Client: The target is an ATP-binding protein with this sequence: MKSTIIMMCGCCGSGKSTFSKKKEKEEGYIRLSIDEMVWEKYGRHGIDYPVEKYREILDNTDKELRQKLSELIIQGKNIVIDSSFWRKSTRESYRDFIEQVGINEGIVKEIQLIYLKSDYETLKNRLKIRNQSINANSPFEITNEILDHHFNGFQEPLNENEIIILQK

The starting design is a 67-residue minibinder: MTEEERRSARELLEIHRRLLRQMESEEQVLAVFDTFRQLFDVEVVGAETLDLMSQSFVEALEEVRRR

Computed backbone of the complex, before any changes:
Amino acid sequence: MKSTIIMMCGCCGSGKSTFSKKKEKEEGYIRLSIDEMVWEKYGRHGIDYPVEKYREILDNTDKELRQKLSELIIQGKNIVIDSSFWRKSTRESYRDFIEQVGINEGIVKEIQLIYLKSDYETLKNRLKIRNQSINANSPFEITNEILDHHFNGFQEPLNENEIIILQK
Amino acid sequence: MTEEERRSARELLEIHRRLLRQMESEEQVLAVFDTFRQLFDVEVVGAETLDLMSQSFVEALEEVRRR
């Protein structure tokens, strides 16, 4: 049995977690999420571990995710990686890793880079509303300036064999 | 990182620090951090900027605890 590996890609608010959880629930994909692995093992930043340890924790969790990913590929499981895959170099690194695991056994059927693409103004408005809804006593307004900095850094996939899903 | 990305990260750090200085409770400081962590993790802002943001978070927590 050969594995399909989905790499989720998209800005904050594009629906990556909803999409990946649907794959898990409805299609039997095993879902891997850096954020959830950090939360489950280490807890809340600045409360359950020292703030200065955060980068080390992220680096260690990435190594653990890659180890689990390798094990699941060898078992022929389908996997969805719920991360932003924000930078092209990160996407390339994961593709290379998955291909290296699969080369020895011919056990990878497909790597899908699924890019959830939304209009940036729609995402900005959604994130502003979400911040107010999640925190009933929100301490500050998320401004367009803050959101423009967020979206400016996104390295949109181009010629990476991406599957584009237009979100509304 | 490009020079544009570095400049953007520095401007973000300034905004982050300004917001933290306006917070009056530990709960509010944590809310700023959680929002910024979701929007500006290491992949978005780079390792150096993330470390500086984390340091600013620790300093803001200590400040509100002294009140």
């Amino acid at each position: 049995m050969k594995s399909t590996i989905i790499m989720m890609c998209g800005c904050c608010g594009s629906g990556k977690s909803t999409f990946s959880k649907k794959k898990e629930k409805e299609e039997g994909y095993i879902r891997l999420s850096i954020d959830e692995m950090v939360w489950e093992k280490y807890g809340r930043h600045g409360i359950d571990y020292p703030v200065e340890k955060y980068r080390e924790i992220l680096d260690n969790t990435d190594k653990e995710l890659r180890q689990k990913l390798s094990e699941l590929i060898i078992q022929g499981k389908n996997i969805v990686i719920d991360s932003s895959f924000w930078r092209k170099s990160t996407r390339e690194s994961y593709r290379d890793f998955i291909e290296q695991v699969g080369i020895n056994e011919g056990i990878v059927k497909e790597i899908q880079l699924i890019y959830l693409k939304s209009d940036y103004e729609t995402l900005k408005n959604r994130l502003k509303i979400r911040n107010q809804s999640i925190n009933a006593n929100s301490p500050f307004e998320i401004t367009n300036e803050i959101l423009d900095h967020h979206f400016n850094g996104f390295q949109e996939p181009l010629n990476e064999n991406e599957i584009i899903i237009l979100q509304k | 990182m490009t020079e544009e990305e570095r400049r953007s990260a520095r401007e973000l750090l300034e905004i982050h620090r300004r917001l933290l200085r306006q917070m009056e409770s530990e709960e509010q400081v944590l809310a700023v951090f959680d929002t910024f962590r979701q929007l500006f993790d290491v992949e978005v802002v780079g390792a150096e900027t993330l470390d500086l943001m984390s340091q600013s978070f620790v300093e803001a927590l200590e400040e509100v605890r002294r009140r």

Where does it sit?

Consultant: Binder helix 1 lies along target E145, I146 and H149, and helix 2 covers target P139 and F140. The following loop reaches target S84, W86 and R87, while helix 3 meets target V51, Y54 and R55. All structures and outcomes here are computed, with none confirmed by measurement. Each round is built on and compared with the reference, the best design so far.

Client: Does the variant with S8D and F57A retain less affinity than the start?

Consultant: No, it is predicted to hold more, and becomes the reference. In helix 1, D8 rests against target H149, where serine made a hydrogen bond. In helix 3, alanine nearly lets go of target V51. Meanwhile helix 2 gains contacts with target H45, G46 and Y54. Neither change can be credited alone.

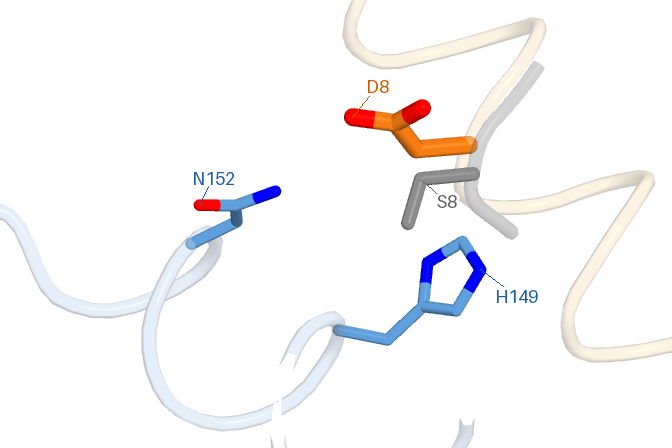
S8D beside target H149 and N152, with the old side chain gray, the new one orange and target residues blue. Each close-up shows one of several predicted models, with close polar atoms joined by dashes; the text follows the consensus of the predictions, so the two can differ.

Client: Does L39T help or hurt?

Consultant: It hurts badly in the prediction. L39, in helix 2, nestles against target C12, I142 and H150. Threonine keeps the backbone hydrogen bond and contact with H150 but loses the other two, probably being too short and polar.

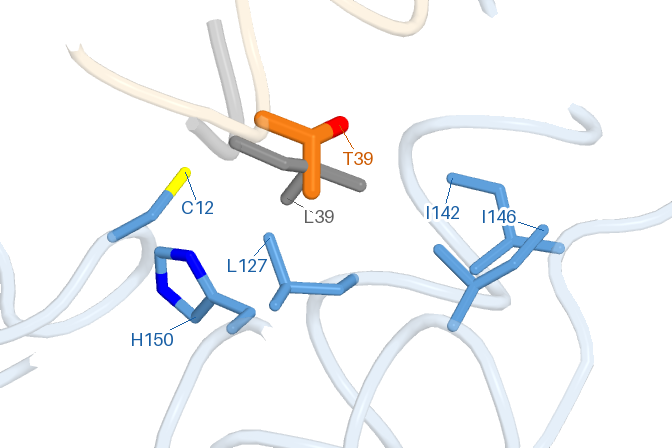
L39T among target C12, L127, I142, I146 and H150.

Client: What should D41P do to target engagement?

Consultant: Stronger engagement is predicted, so it is kept. This loop position gives up a hydrogen bond to target S84 but now touches both S84 and W86. Proline may also steady the loop.

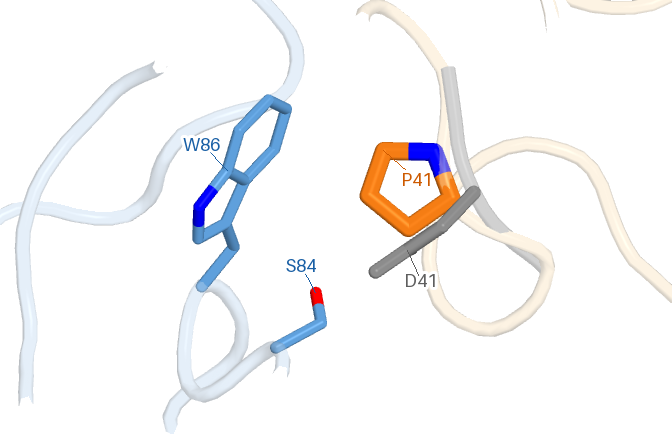
D41P beside target S84 and W86.

Client: Does S54I retain less affinity than the reference?

Consultant: No, predicted affinity is about the same, so serine stays. Isoleucine extends this helix 3 contact from target V51 to E52, Y54 and R55, but binder R37 and E43 each lose a hydrogen bond, perhaps offsetting that.

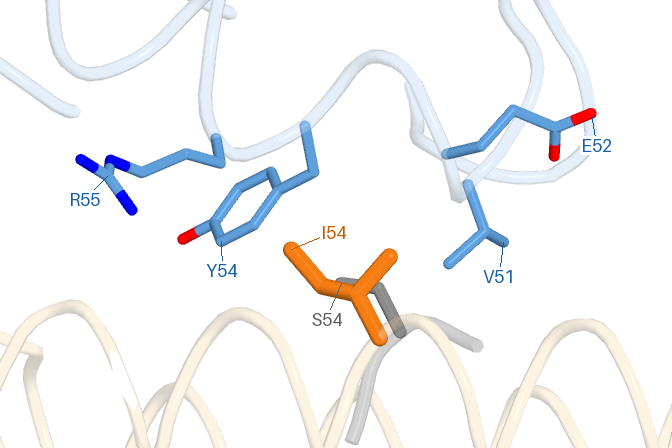
S54I facing target V51, E52, Y54 and R55.

Client: Do E5Y and R37F together help or hurt?

Consultant: They hurt predicted binding and are dropped. In helix 1, tyrosine touches target R87 without glutamate's salt bridge. In helix 2, phenylalanine still meets target Y54, but loses arginine's hydrogen bond to it and the salt bridge to target D35. Either lost charge pair could matter.

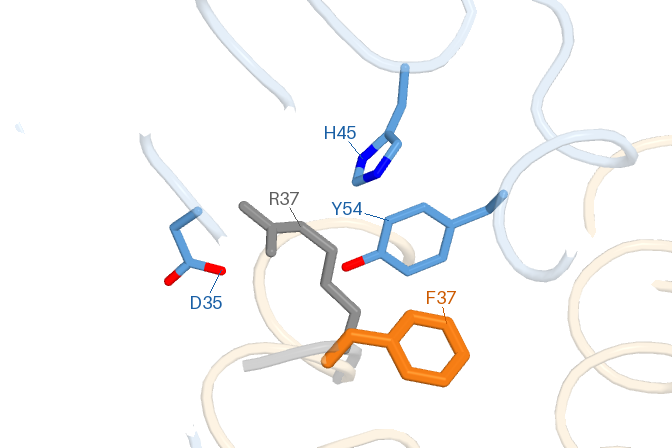
R37F near target D35, H45 and Y54.

Client: Predict the consequence of P41M with D51W.

Consultant: Much weaker engagement is expected, so neither is kept. Methionine leaves the loop's contacts with target S84 and W86. In helix 3, tryptophan forfeits the salt bridge to target R55 and only grazes E52. Their shares of the loss cannot be separated.

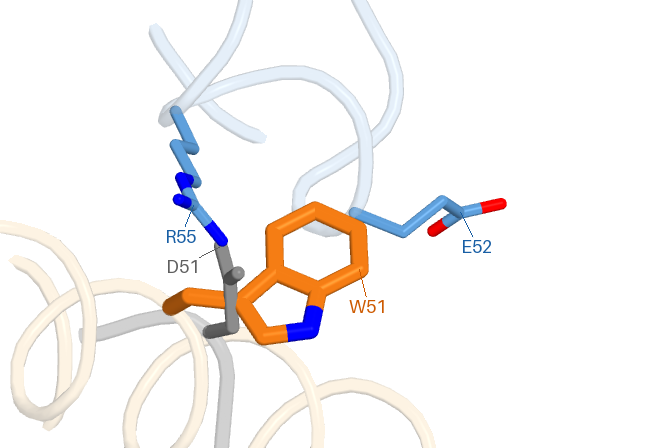
D51W near target E52 and R55.

Client: Does R18S retain less affinity?

Consultant: No, about the same is predicted, and the reference stands. Helix 1 loses its salt bridge to target E145, and serine finds no lasting partner, suggesting that this bridge contributes little.

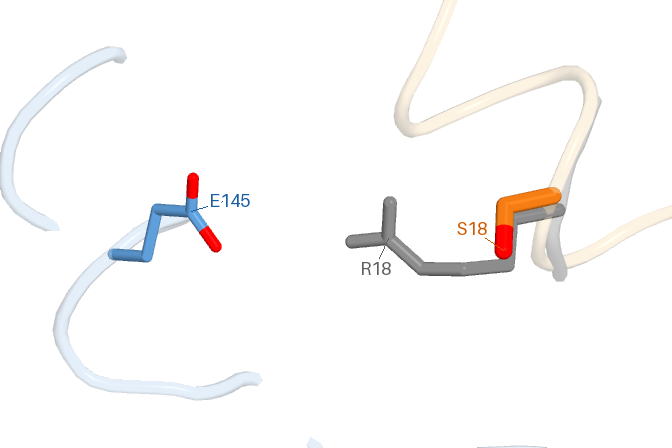
R18S near target E145.

Client: Does L12I help or hurt?

Consultant: It helps in the prediction and is carried forward. Both side chains lean on target H149 from helix 1, but binder D8 now gains a hydrogen bond to that histidine. Isoleucine's branching may adjust how the helix sits.

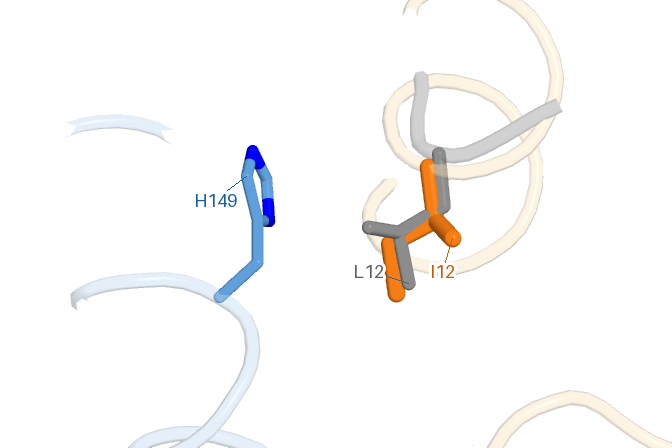
L12I against target H149.

Client: What is the consequence of V44Y?

Consultant: Little change in engagement is expected, and valine stays. From the loop, tyrosine keeps target W86 and G153, trading contact with R87 for a hydrogen bond to the H149 backbone. Binder D8 loses its own hydrogen bond, so gains and losses may cancel.

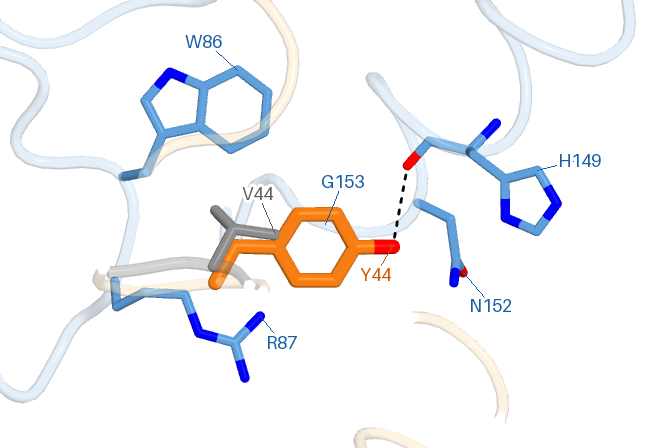
V44Y among target W86, R87, H149, N152 and G153.

Client: Does the variant with E11P and M23Q retain less affinity?

Consultant: Yes, less is predicted, so both are dropped. Proline still touches target H149 but may distort helix 1, where E5 and R18 lose salt bridges and D8 its hydrogen bond. Glutamine, in the loop after it, only brushes target P139, where methionine rested. Either change could be responsible.

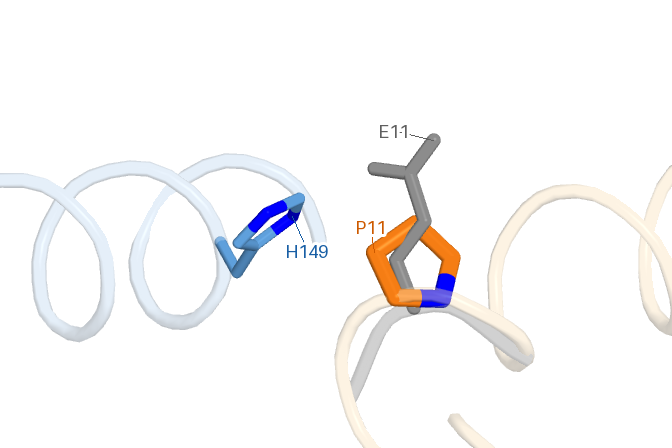
E11P beside target H149.

Client: Does R37K help or hurt?

Consultant: Neither, by the prediction, so arginine stays. Lysine keeps contact with target H45 and Y54, without the salt bridge to target D35 or the hydrogen bond to Y54. Those polar links look dispensable, so their loss is unlikely by itself to explain the earlier pair containing R37F.

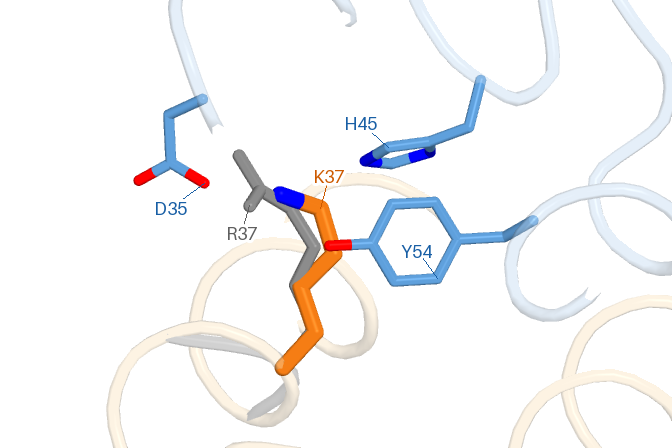
R37K near target D35, H45 and Y54.

Client: Predict the consequence of R18H.

Consultant: Modelled engagement is about the same, and the reference holds. Like serine, histidine makes no stable contact, again suggesting that the bridge to target E145 is optional.

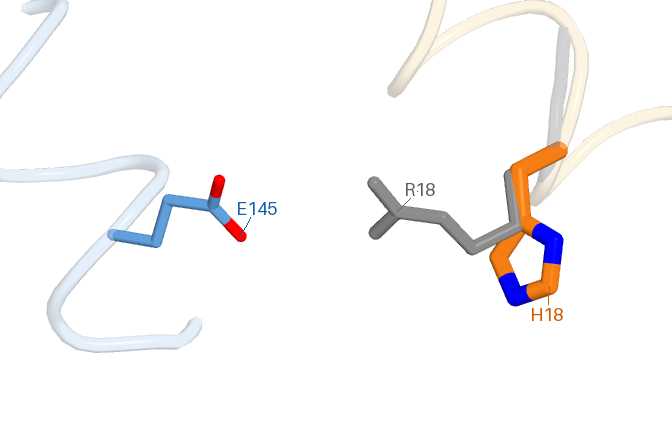
R18H near target E145.

Client: Do I15Q and F36P leave less affinity?

Consultant: Yes, far less is predicted, and both are discarded. In the reference, I15 in helix 1 covers target E145 and I146, while F36 in helix 2 covers target F140 and I146. The variant cannot be placed reliably, so there are no new contacts to interpret. A polar group on that greasy patch or a proline disrupting the helix could be the cause.

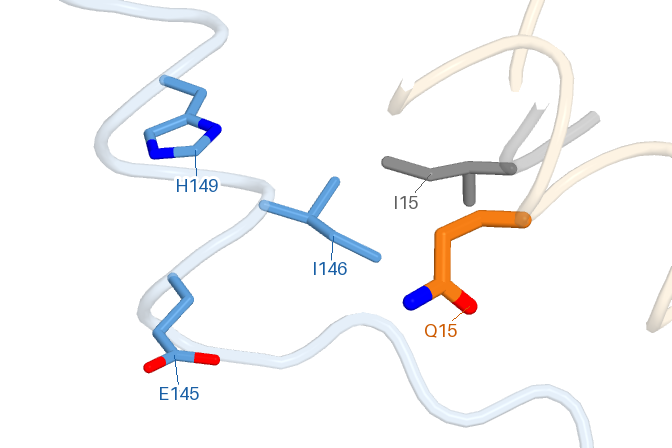
I15Q near target E145, I146 and H149.

Client: Do E11S and I12L help or hurt?

Consultant: They hurt computed binding and are not kept. Serine forms a hydrogen bond to target H149, which glutamate simply touched. Leucine still meets that histidine, but binder D8 loses its bond to it. Since I12L undoes an earlier gain, serine need not be at fault.

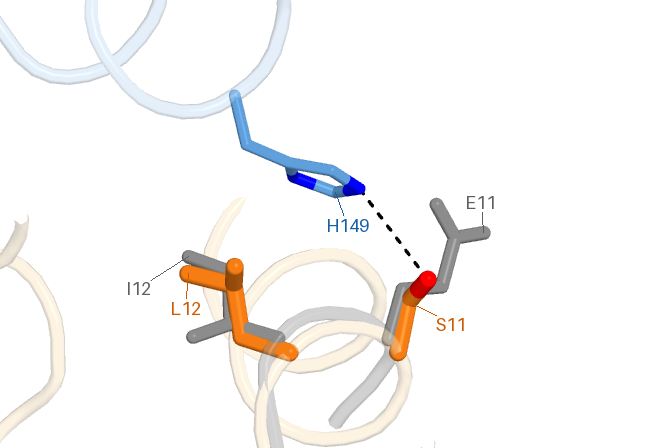
E11S and I12L beside target H149.

Client: What should F40V do to engagement?

Consultant: It is predicted to be much weaker, so phenylalanine stays. Just after helix 2, its ring spans target I146, H149 and H150. Valine no longer reaches H150, and contacts slip in all three binder helices, suggesting that the ring is an anchor.

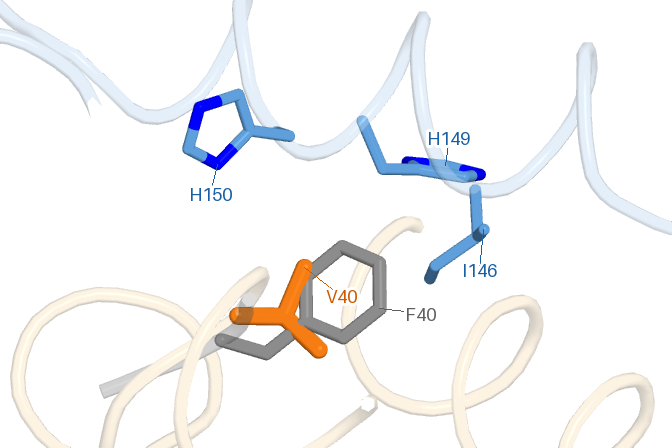
F40V against target I146, H149 and H150.

Client: Does L39N retain less affinity?

Consultant: Yes, far less in the prediction, so leucine stays. Like threonine, asparagine preserves the backbone hydrogen bond to target H150 but loses target C12. Both results point to a need for leucine's nonpolar bulk.

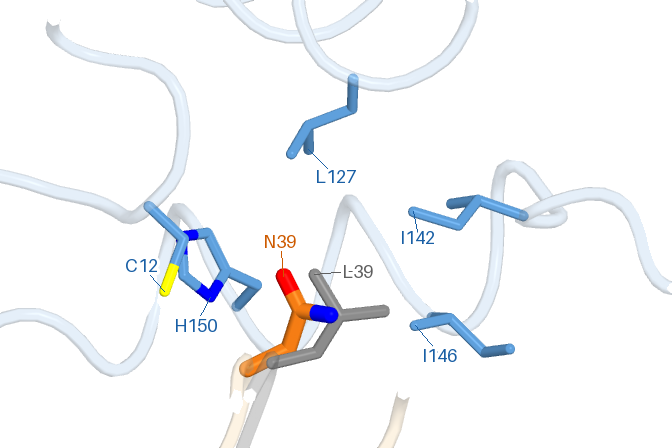
L39N among target C12, L127, I142, I146 and H150.

Client: Does Q28L help or hurt?

Consultant: It hurts predicted binding and is dropped. In helix 2, leucine keeps glutamine's contact with target P139 and adds S138, so the contacts do not explain the decline.

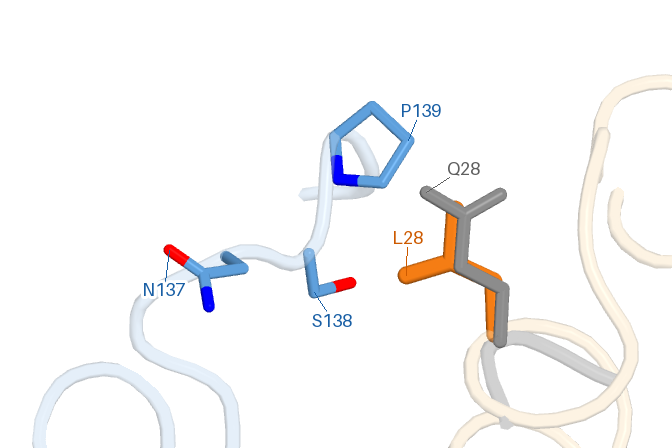
Q28L near target N137, S138 and P139.

Client: Which design is best overall?

Consultant: The one carrying S8D, L12I, D41P and F57A, which ranks far above the start and has a confidently predicted interface: MTEEERRDAREILEIHRRLLRQMESEEQVLAVFDTFRQLFPVEVVGAETLDLMSQSAVEALEEVRRR

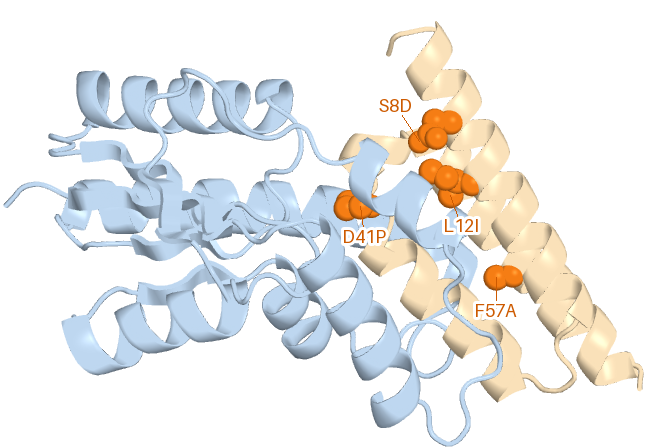
The final complex, with the target pale blue, the binder pale orange and side chains that differ from the start as orange spheres.

Client: What does this target want from a binder?

Consultant: The predictions most clearly favor large nonpolar side chains at binder positions 39 and 40: leucine against target C12 and H150, and phenylalanine across target I146, H149 and H150. They also favor isoleucine at 12, beside binder D8 on target H149, and proline at 41 against target S84 and W86. Glutamine is preferred to leucine at 28.

Paired changes suggest, less firmly, keeping binder I15, M23 and F36 nonpolar, and binder E5 and D51 acidic opposite target R87 and R55. Binder positions 18, 44 and 54 tolerate the changes tried, and 37 accepts lysine. The predictions argue against small or polar replacements at the anchors and, tentatively, prolines within the helices. Extra contacts alone do not ensure stronger predicted binding.